The target was a MerR family transcriptional regulator from Actinomycetes, possibly a single domain of it: MAARFGLATHVLRHWEDVGLLRPARDGAGRRRYVRDDVVRVAVVLRSKAAGMTLEQIVVLLDAEARDRHEVLEGHLADLDRRMEEMRRSREMTEHALRCRAHDIATCPRFEAGVEDLLAGREHAFGKPLAAPASPSRGG

The starting design was a 67-residue minibinder: MNLREIVSWIAPLALNPELWERLLSVAKSIDESDDDDDGAFDILIIEIVAVVEDYDERNGGDDDADD

A model of the two together, with the target as the first chain:
């Protein structure tokens, strides 16, 4: 906690070295950051969270880069790949959930047993416990 | 681009509540100072970098040896 300033300075020096920042210097030769530097650092953080490599971020923030569109298109393609993987993973998880319910004989037997109970059939300890309610999927 | 927009844009990545509070506190201080050149942006950048380091630690986590 108390060493946070020193750690931040280390990261900021690295970002200067790779071209992500070029802060001005004051009269004493110390780094001085301005609003544009804050924007750049914020862009770096969001771009890292979006899965961009530091090399890609350098190109993104270089005003004179001619390959910026290529980097952005590549990143979009990478994002599309990841989204498809997540969509497939979600689909597989939904299947596993439904297969588990389908493979568990209790799901159909449990539902049938509950329906017999609600309909007043004779195997639920003698008496119906409740009147049927409108099912959410009866519609 | 104003500082409120910048802070709102990165705030969801500050999962540590202490870092979140510091980020907001610094941003509020600068808004009250009106683009003062006495190092306020330096402090804001330091706090944003702290969020970056916390984010990297959470997502890269393999360097947390048992200590």
């Amino acid at each position: 906690m108390a060493a946070r300033f020193g750690l931040a300075t280390h990261v900021l020096r690295h970002w200067e070295d790779v071209g992500l920042l070029r802060p001005a210097r004051d009269g004493a030769g110390r780094r001085r950051y301005v609003r544009d530097d804050v924007v750049r650092v914020a862009v770096v953080l969001r771009s890292k969270a979006a899965g961009m490599t530091l090399e890609q971020i350098v190109v993104l923030l270089d005003a004179e880069a001619r390959d910026r569109h290529e980097v952005l298109e590549g990143h979009l393609a990478d994002l599309d790949r990841r989204m498809e993987e997540m969509r497939r993973s979600r689909e597989m998880t939904e299947h596993a959930l439904r297969c588990r319910a389908h493979d568990i004989a209790t799901c159909p037997r449990f539902e049938a047993g509950v329906e017999d109970l609600l309909a007043g059939r004779e195997h639920a300890f003698g008496k119906p416990l409740a009147a049927p309610a409108s099912p959410s999927r009866g519609g | 681009m104003n500082l409120r927009e910048i802070v709102s844009w990165i705030a969801p990545l500050a999962l540590n509540p202490e870092l979140w509070e510091r980020l907001l506190s610094v941003a509020k201080s600068i808004d009250e100072s009106d683009d003062d050149d006495d190092g306020a942006f330096d402090i804001l950048i330091i706090e944003i970098v702290a969020v970056v380091e916390d984010y990297d630690e959470r997502n890269g986590g393999d360097d947390d040896a048992d200590d």

The site was largely helical. The binder's first helix lay against the target's stretch from Arg35 to Ala49, while its third helix crossed a nonpolar surface formed by the target's Leu12, Trp15, Tyr33, Val38, Val41 and Leu45. The target's Arg4, Arg32 and Lys48 supplied positive charge nearby. All structures and binding effects described here were computed and would need confirming by experiment.

The first variant combined Ile45Val, Val49Ala and Ala50Glu in the binder's third helix and was predicted to stabilize the complex. Val45 kept all of isoleucine's partners, the target's Leu12, Tyr33, Asp37, Val38 and Val41. Ala49 retained the target's Leu12 but gave up Ala8, Val11 and Trp15, and Glu50 made no lasting contact. Smaller side chains may have let the helix settle more comfortably, although the contacts did not explain the gain. This became the running best.

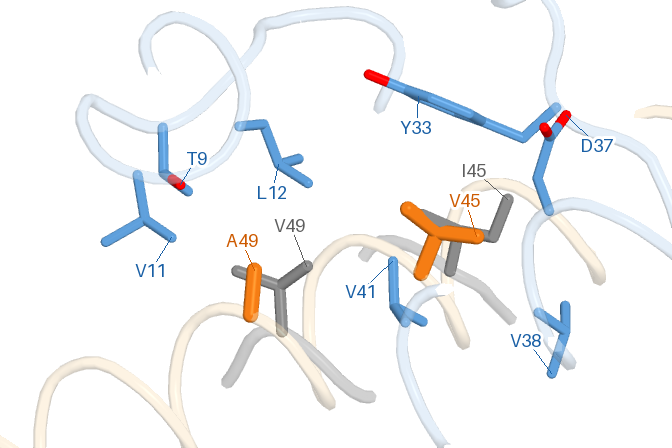
Ile45Val and Val49Ala near the target's Leu12, Tyr33 and Val41, with old side chains gray, new ones orange and target residues blue. Only one of the repeated predictions is pictured each time, with dashes for its possible hydrogen bonds; a bond that most other predictions lack is treated as absent in the text.

Ile10Phe, Leu13His and Ala49Lys together were predicted to destabilize the complex severely. Ile10 and Leu13 had shared the target's Leu45, and Ala49 had rested on its Leu12. The variant could not be placed reliably on the target, so its contacts were unknown. Bulk, polarity and charge had each entered a nonpolar patch, and any could have been responsible.

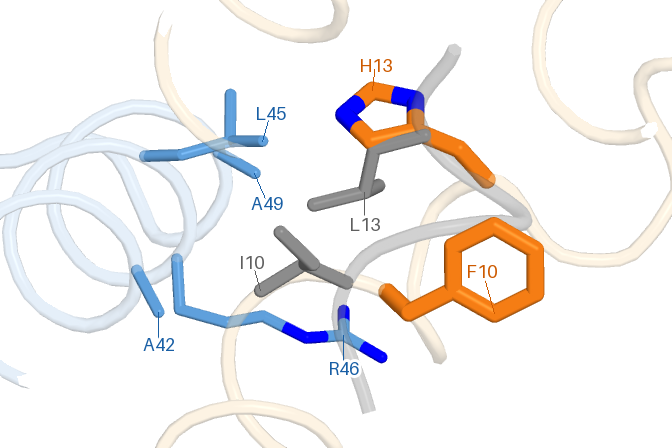
Ile10Phe and Leu13His overlaid on the earlier pose, beside the target's Ala42, Leu45, Arg46 and Ala49.

Pairing Ile48Val with Glu53Arg was predicted to be very harmful and left the binding mode uncertain. Ile48 had touched the target's Val41, and Glu53 its Val11. Valine may have fallen short of its partner, or arginine may have been unwelcome on a face already carrying the target's Arg4.

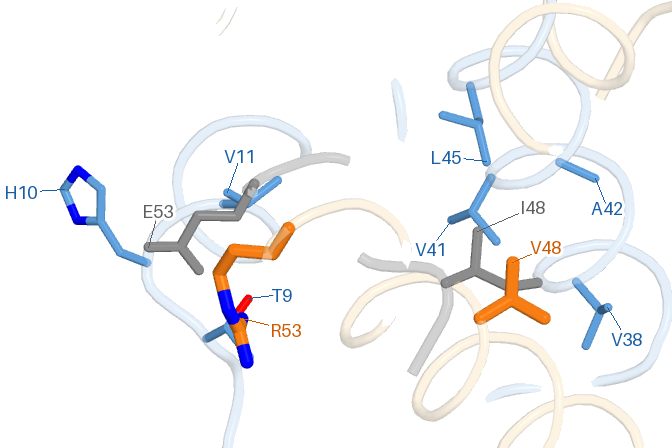
Ile48Val and Glu53Arg overlaid on the earlier pose, with the target's Val11 and Val41.

Phe41Val with Val45Glu was also predicted to be strongly destabilizing, with no dependable model of the complex. Phe41 had covered the target's Val34, Arg35 and Val38. Val45 had sat among mostly nonpolar residues and beside the target's Asp37, where a carboxylate would probably pay for both burial and repulsion. The two substitutions were not separated here.

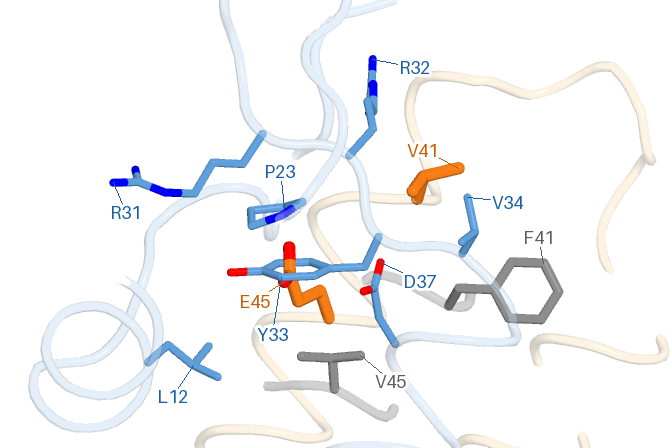
Val45Glu and Phe41Val overlaid on the earlier pose, near the target's Leu12, Tyr33, Val34 and Asp37.

The next variant carried Leu3Glu, Ala49Phe and Tyr55Leu, and was predicted to do great harm. Leu3 had leaned on the target's Arg35 and Val38, Ala49 on its Leu12, and Tyr55 on its Ala49. No convincing arrangement emerged. Crowding by a phenyl ring at binder position 49 was plausible, as was lost packing at the other two positions.

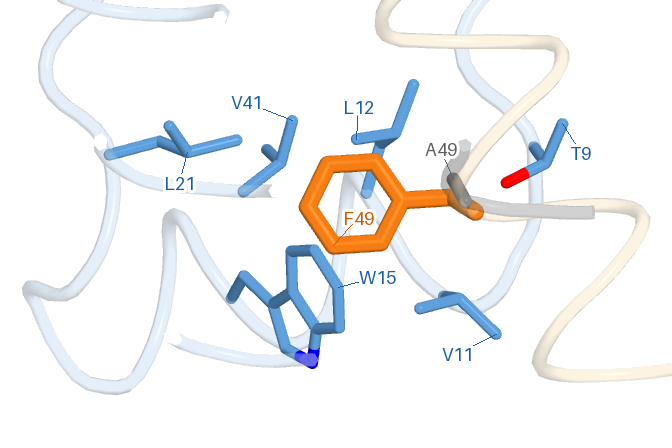
Ala49Phe overlaid on the earlier pose, among the target's Val11, Leu12, Trp15 and Val41.

Phe41Ser, tried alone, was predicted to destabilize the complex greatly. The ring had lain against the target's Val34, Arg35 and Val38, and with serine the binder found no reliable position. A small polar side chain presumably offered too little nonpolar surface for this spot.

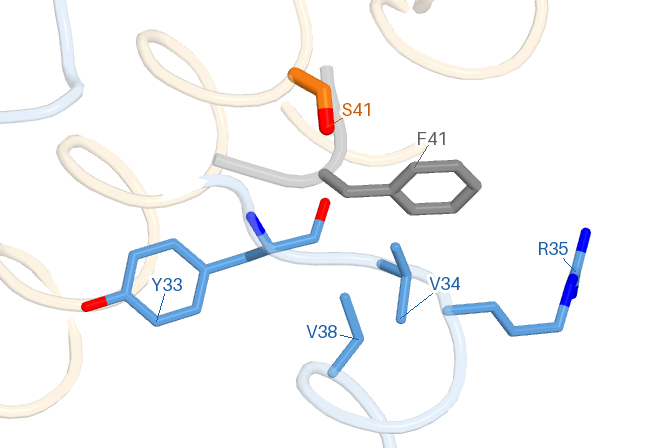
Phe41Ser overlaid on the earlier pose, by the target's Tyr33, Val34, Arg35 and Val38.

For Asp42Arg, Ile46Asn and Glu53Val, the prediction was severe destabilization, again without a trustworthy pose. Asp42 had formed a salt bridge with the target's Arg32 and a hydrogen bond to the backbone of its Tyr33, so reversing that charge was an obvious suspect. However, the variant also put a polar group where Ile46 had met the target's Phe5, and shortened the side chain facing its Val11.

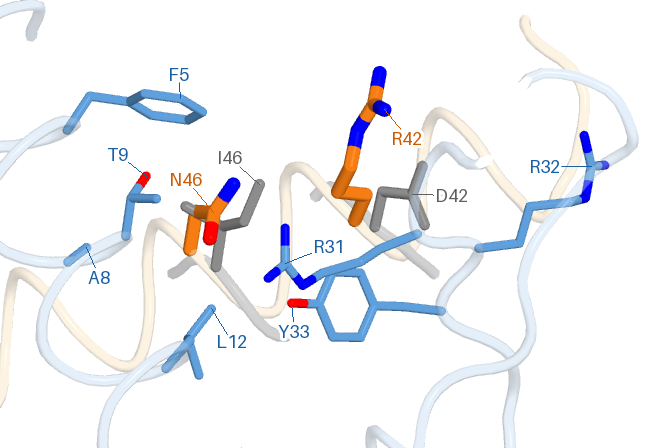
Ile46Asn and Asp42Arg with the target's Phe5, Arg32 and Tyr33.

Ile6Leu, Leu13Ile and Asp66Ser were predicted to be harmless, with no real gain. Leu6 engaged the target's Val38, Val39 and Ala42, which isoleucine had only grazed, and Ile13 kept the target's Leu45, Arg46 and Ala49. Position 66 stayed clear of the interface. The first helix seemed to tolerate these exchanges between isomers, but they were not carried forward.

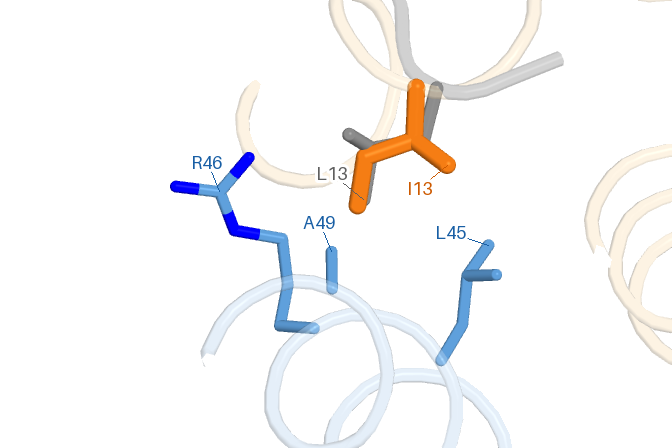
Leu13Ile against the target's Leu45, Arg46 and Ala49.

Asp38Glu was predicted to leave stability essentially unchanged. Aspartate had brushed the target's Arg32, and glutamate brushed its Tyr33 instead. Lengthening a peripheral acid apparently mattered little, and the running best stood.

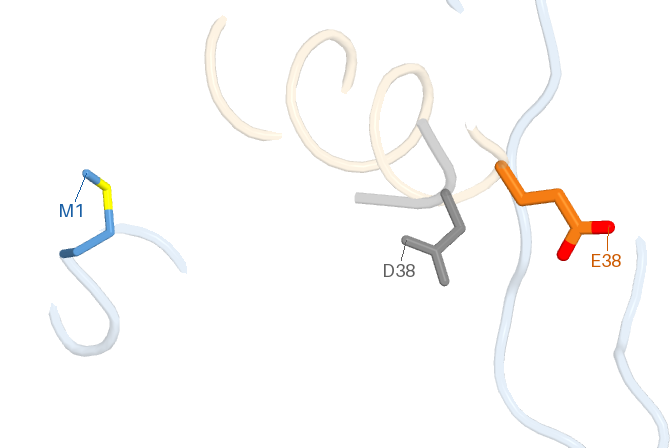
Asp38Glu with the target's Met1.

Asp35Glu, Ile46Glu and Val52Phe were together predicted to be highly destabilizing, and no pose could be trusted. Asp35 lay in a loop without a regular partner, which made the other two substitutions likelier causes. One placed charge where Ile46 had met the target's Phe5, and the other put a ring where Val52 had fitted among the target's Trp15, Leu45 and Lys48.

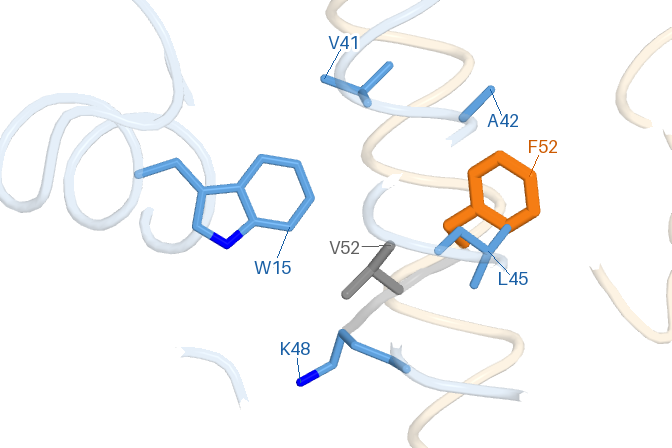
Val52Phe overlaid on the earlier pose, by the target's Trp15, Leu45 and Lys48.

A variant with Ile6Asp, Leu44Val and Val52Leu was predicted to be very harmful, its placement unresolved. Asp6 brought charge toward the target's Val38 and Val39, while Val44 shortened another side chain facing its Val38. Leu52 may have overfilled the space by the target's Trp15, but the blame could not be assigned.

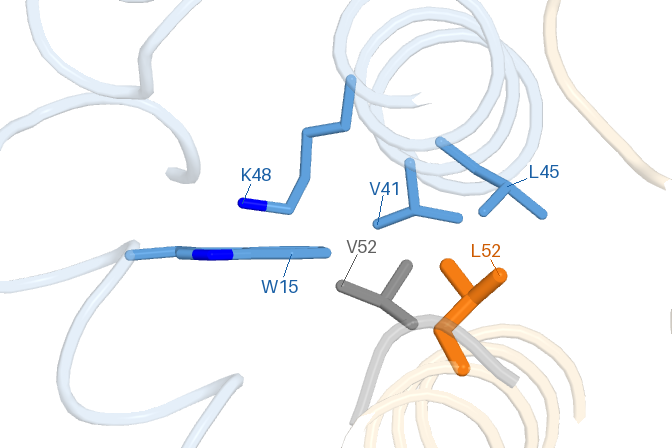
Val52Leu overlaid on the earlier pose, near the target's Trp15, Val41, Leu45 and Lys48.

Asp67Asn was predicted to be neutral. Neither side chain at the binder's C-terminus held on to the target, so removing the charge presumably had little to disturb. The binder's Ala49 picked up the target's Ala8 without evident benefit, and the substitution was not kept.

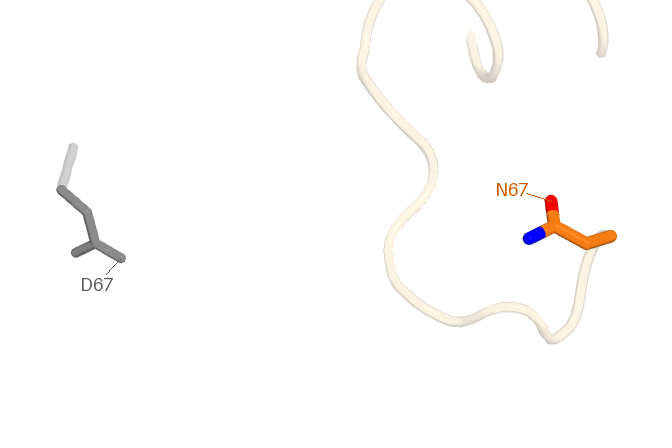
Asp67Asn with the old binder overlaid on the new pose, and no target residue near enough to draw.

Asp64Phe with Ala65Leu was predicted to stabilize the complex. Both positions, in the binder's fourth helix, had lacked stable partners. Phe64 now lay against the target's His14, while Leu65 made a backbone hydrogen bond to that histidine and reached the target's Val18, Leu54 and Glu55. The binder's Asp63 also gained a salt bridge to the target's Lys48. The nonpolar pair appeared to recruit the acidic tail into the interface, and this became the running best.

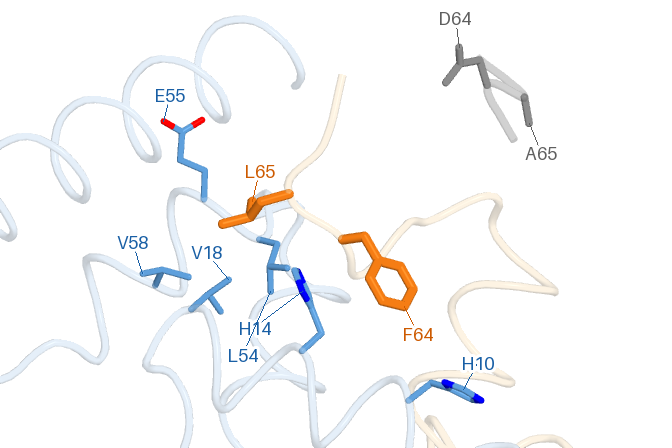
Ala65Leu and Asp64Phe with the old binder overlaid on the new pose, near the target's His14, Val18, Leu54 and Glu55.

Gly39Lys, Glu50Tyr and Val52Asp were predicted to destabilize the complex badly, leaving no credible pose. Gly39 had had no settled partner, but lysine brought positive charge near the target's Arg32. Tyr50 replaced an acid that by now touched the target's Arg4, and Asp52 put a carboxylate where valine had met its Trp15 and Leu45. All three were plausible liabilities.

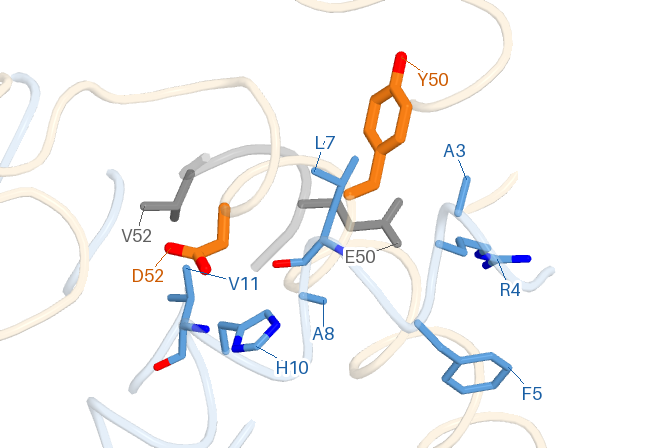
Val52Asp and Glu50Tyr overlaid on the earlier pose, with the target's Arg4, Phe5, Leu7 and Val11.

Phe41Val, this time on its own, was predicted to be helpful. Valine traded the target's Arg35 and Val38 for Tyr33 while keeping Val34. Elsewhere, the binder's Ala49 reached the target's Trp15 and Asp56 packed against its Lys48, although Val45 lost the target's Leu12 and Val41. Set beside the serine result, this suggested that position 41 needed nonpolar character more than size. It also pointed to Val45Glu as the culprit in the earlier pair, though the background had since changed. The variant became the running best.

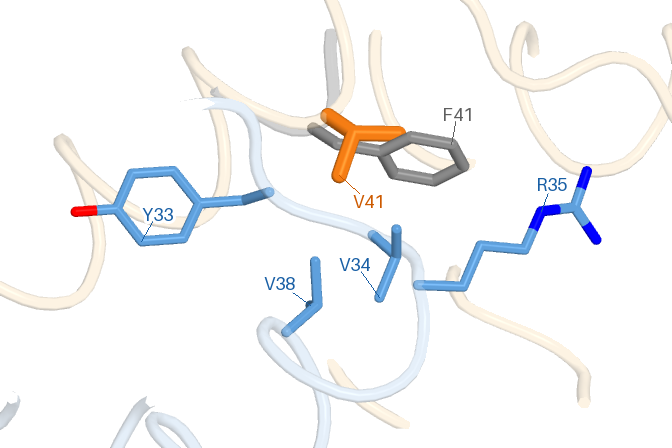
Phe41Val beside the target's Tyr33, Val34, Arg35 and Val38.

Trp9Phe, Leu13Phe and Ile30Gln were predicted to be severely harmful, with no well-defined complex. Trp9 had spread across the target's Ala42, Val43 and Arg46, Leu13 had adjoined it on Arg46, and Ile30 had made a backbone hydrogen bond with the target's Arg35. Shrinking one first-helix side chain and enlarging its neighbor may have spoiled the fit, or glutamine may have unsettled the binder's second helix.

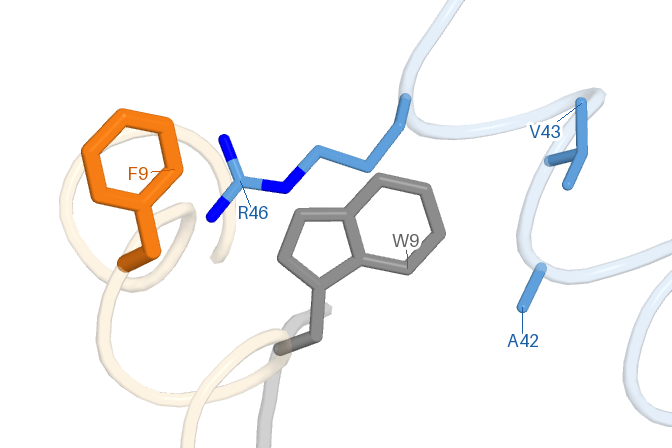
Trp9Phe overlaid on the earlier pose, against the target's Ala42, Val43 and Arg46.

Combining Val41Met, Ile48Met and Tyr55Gly was predicted to be strongly destabilizing and gave no reliable placement. Flexible methionines replaced branched side chains that had met the target's Tyr33, Val34 and Val41. Glycine removed a ring lying over the target's Leu45, Lys48 and Ala49 and, as a poor helix former, may have loosened the third helix too.

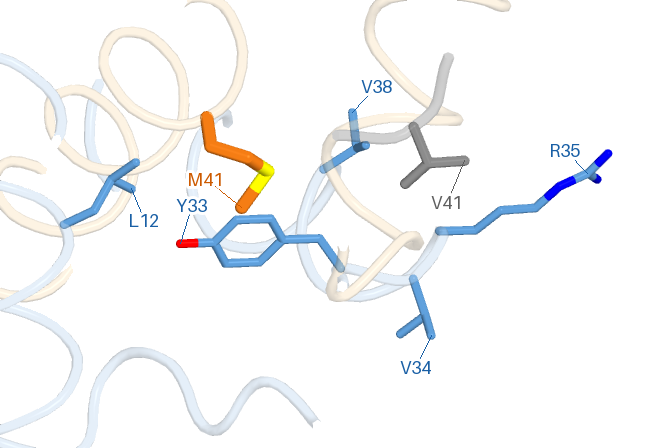
Val41Met overlaid on the earlier pose, near the target's Tyr33, Val34 and Val38.

Leu3Phe, Gly39Asp and Glu53Ile were predicted to stabilize the complex. Phe3 kept leucine's partners, the target's Arg35 and Val38. Asp39 formed a salt bridge with the target's Arg32, which glycine had hardly touched, and Ile53 added the target's Ala8 to Leu7 and Val11. The binder's Val45 regained the target's Leu12, while Phe64 left its His10 and His14. Better matching of both charge and nonpolar surface could explain the gain, though no substitution was tested singly. All three were kept.

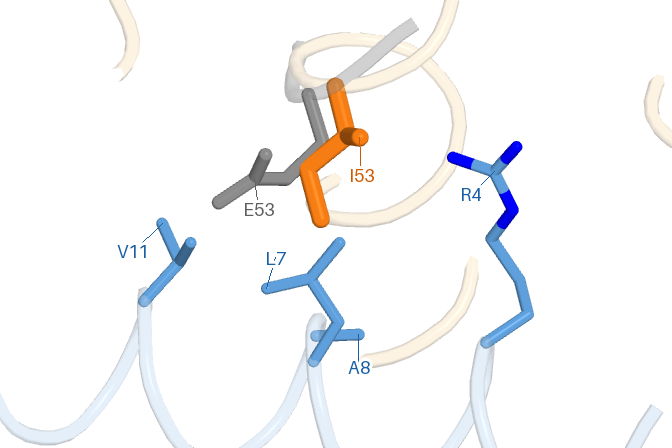
Glu53Ile among the target's Arg4, Leu7, Ala8 and Val11.

That variant was the overall best, predicted to form a far more stable complex than the starting design, with a confidently modelled interface: MNFREIVSWIAPLALNPELWERLLSVAKSIDESDDDDDDAVDILVIEIAEVVIDYDERNGGDDFLDD

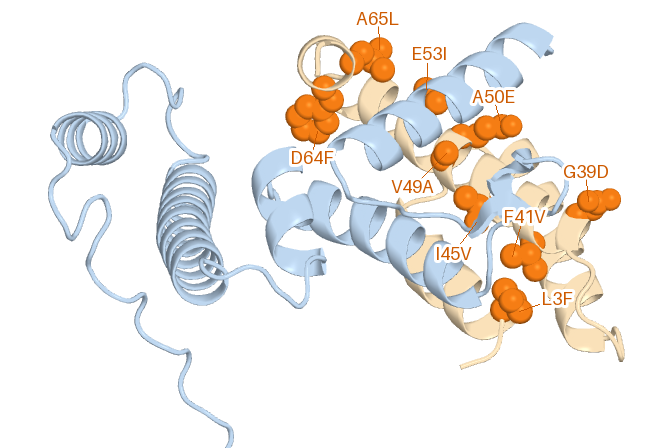
The final complex, with the target pale blue, the binder pale orange and side chains that differ from the start as orange spheres.

The predictions favored a third helix with compact nonpolar side chains along its contact face. Val41 met the target's Tyr33 and Val34, Val45 and Ala49 its Leu12, Val52 its Trp15 and Leu45, and Ile53 its Leu7, Ala8 and Val11. The binder's Leu44, Ile46, Ile48 and Tyr55 completed that face. On the first helix, larger nonpolar residues, Phe3, Ile6, Trp9, Ile10 and Leu13, covered the target from Arg35 to Ala49.

At the rim, the models favored acids facing the target's positive charges: Asp39 and Asp42 at Arg32, Glu50 and Glu57 at Arg4, and Asp56 at Lys48. The nonpolar pair at binder positions 64 and 65 was also predicted to help, though its contacts shifted, with Phe64 ending on the target's Lys48 and Leu65 without a steady partner.

The predictions argued against serine at binder position 41, charge at 45, 46, 49 or 52, extra bulk at 49 or 52, and basic residues near the target's Arg32. Only the serine was tested alone, so the other warnings remained inferences from combined substitutions.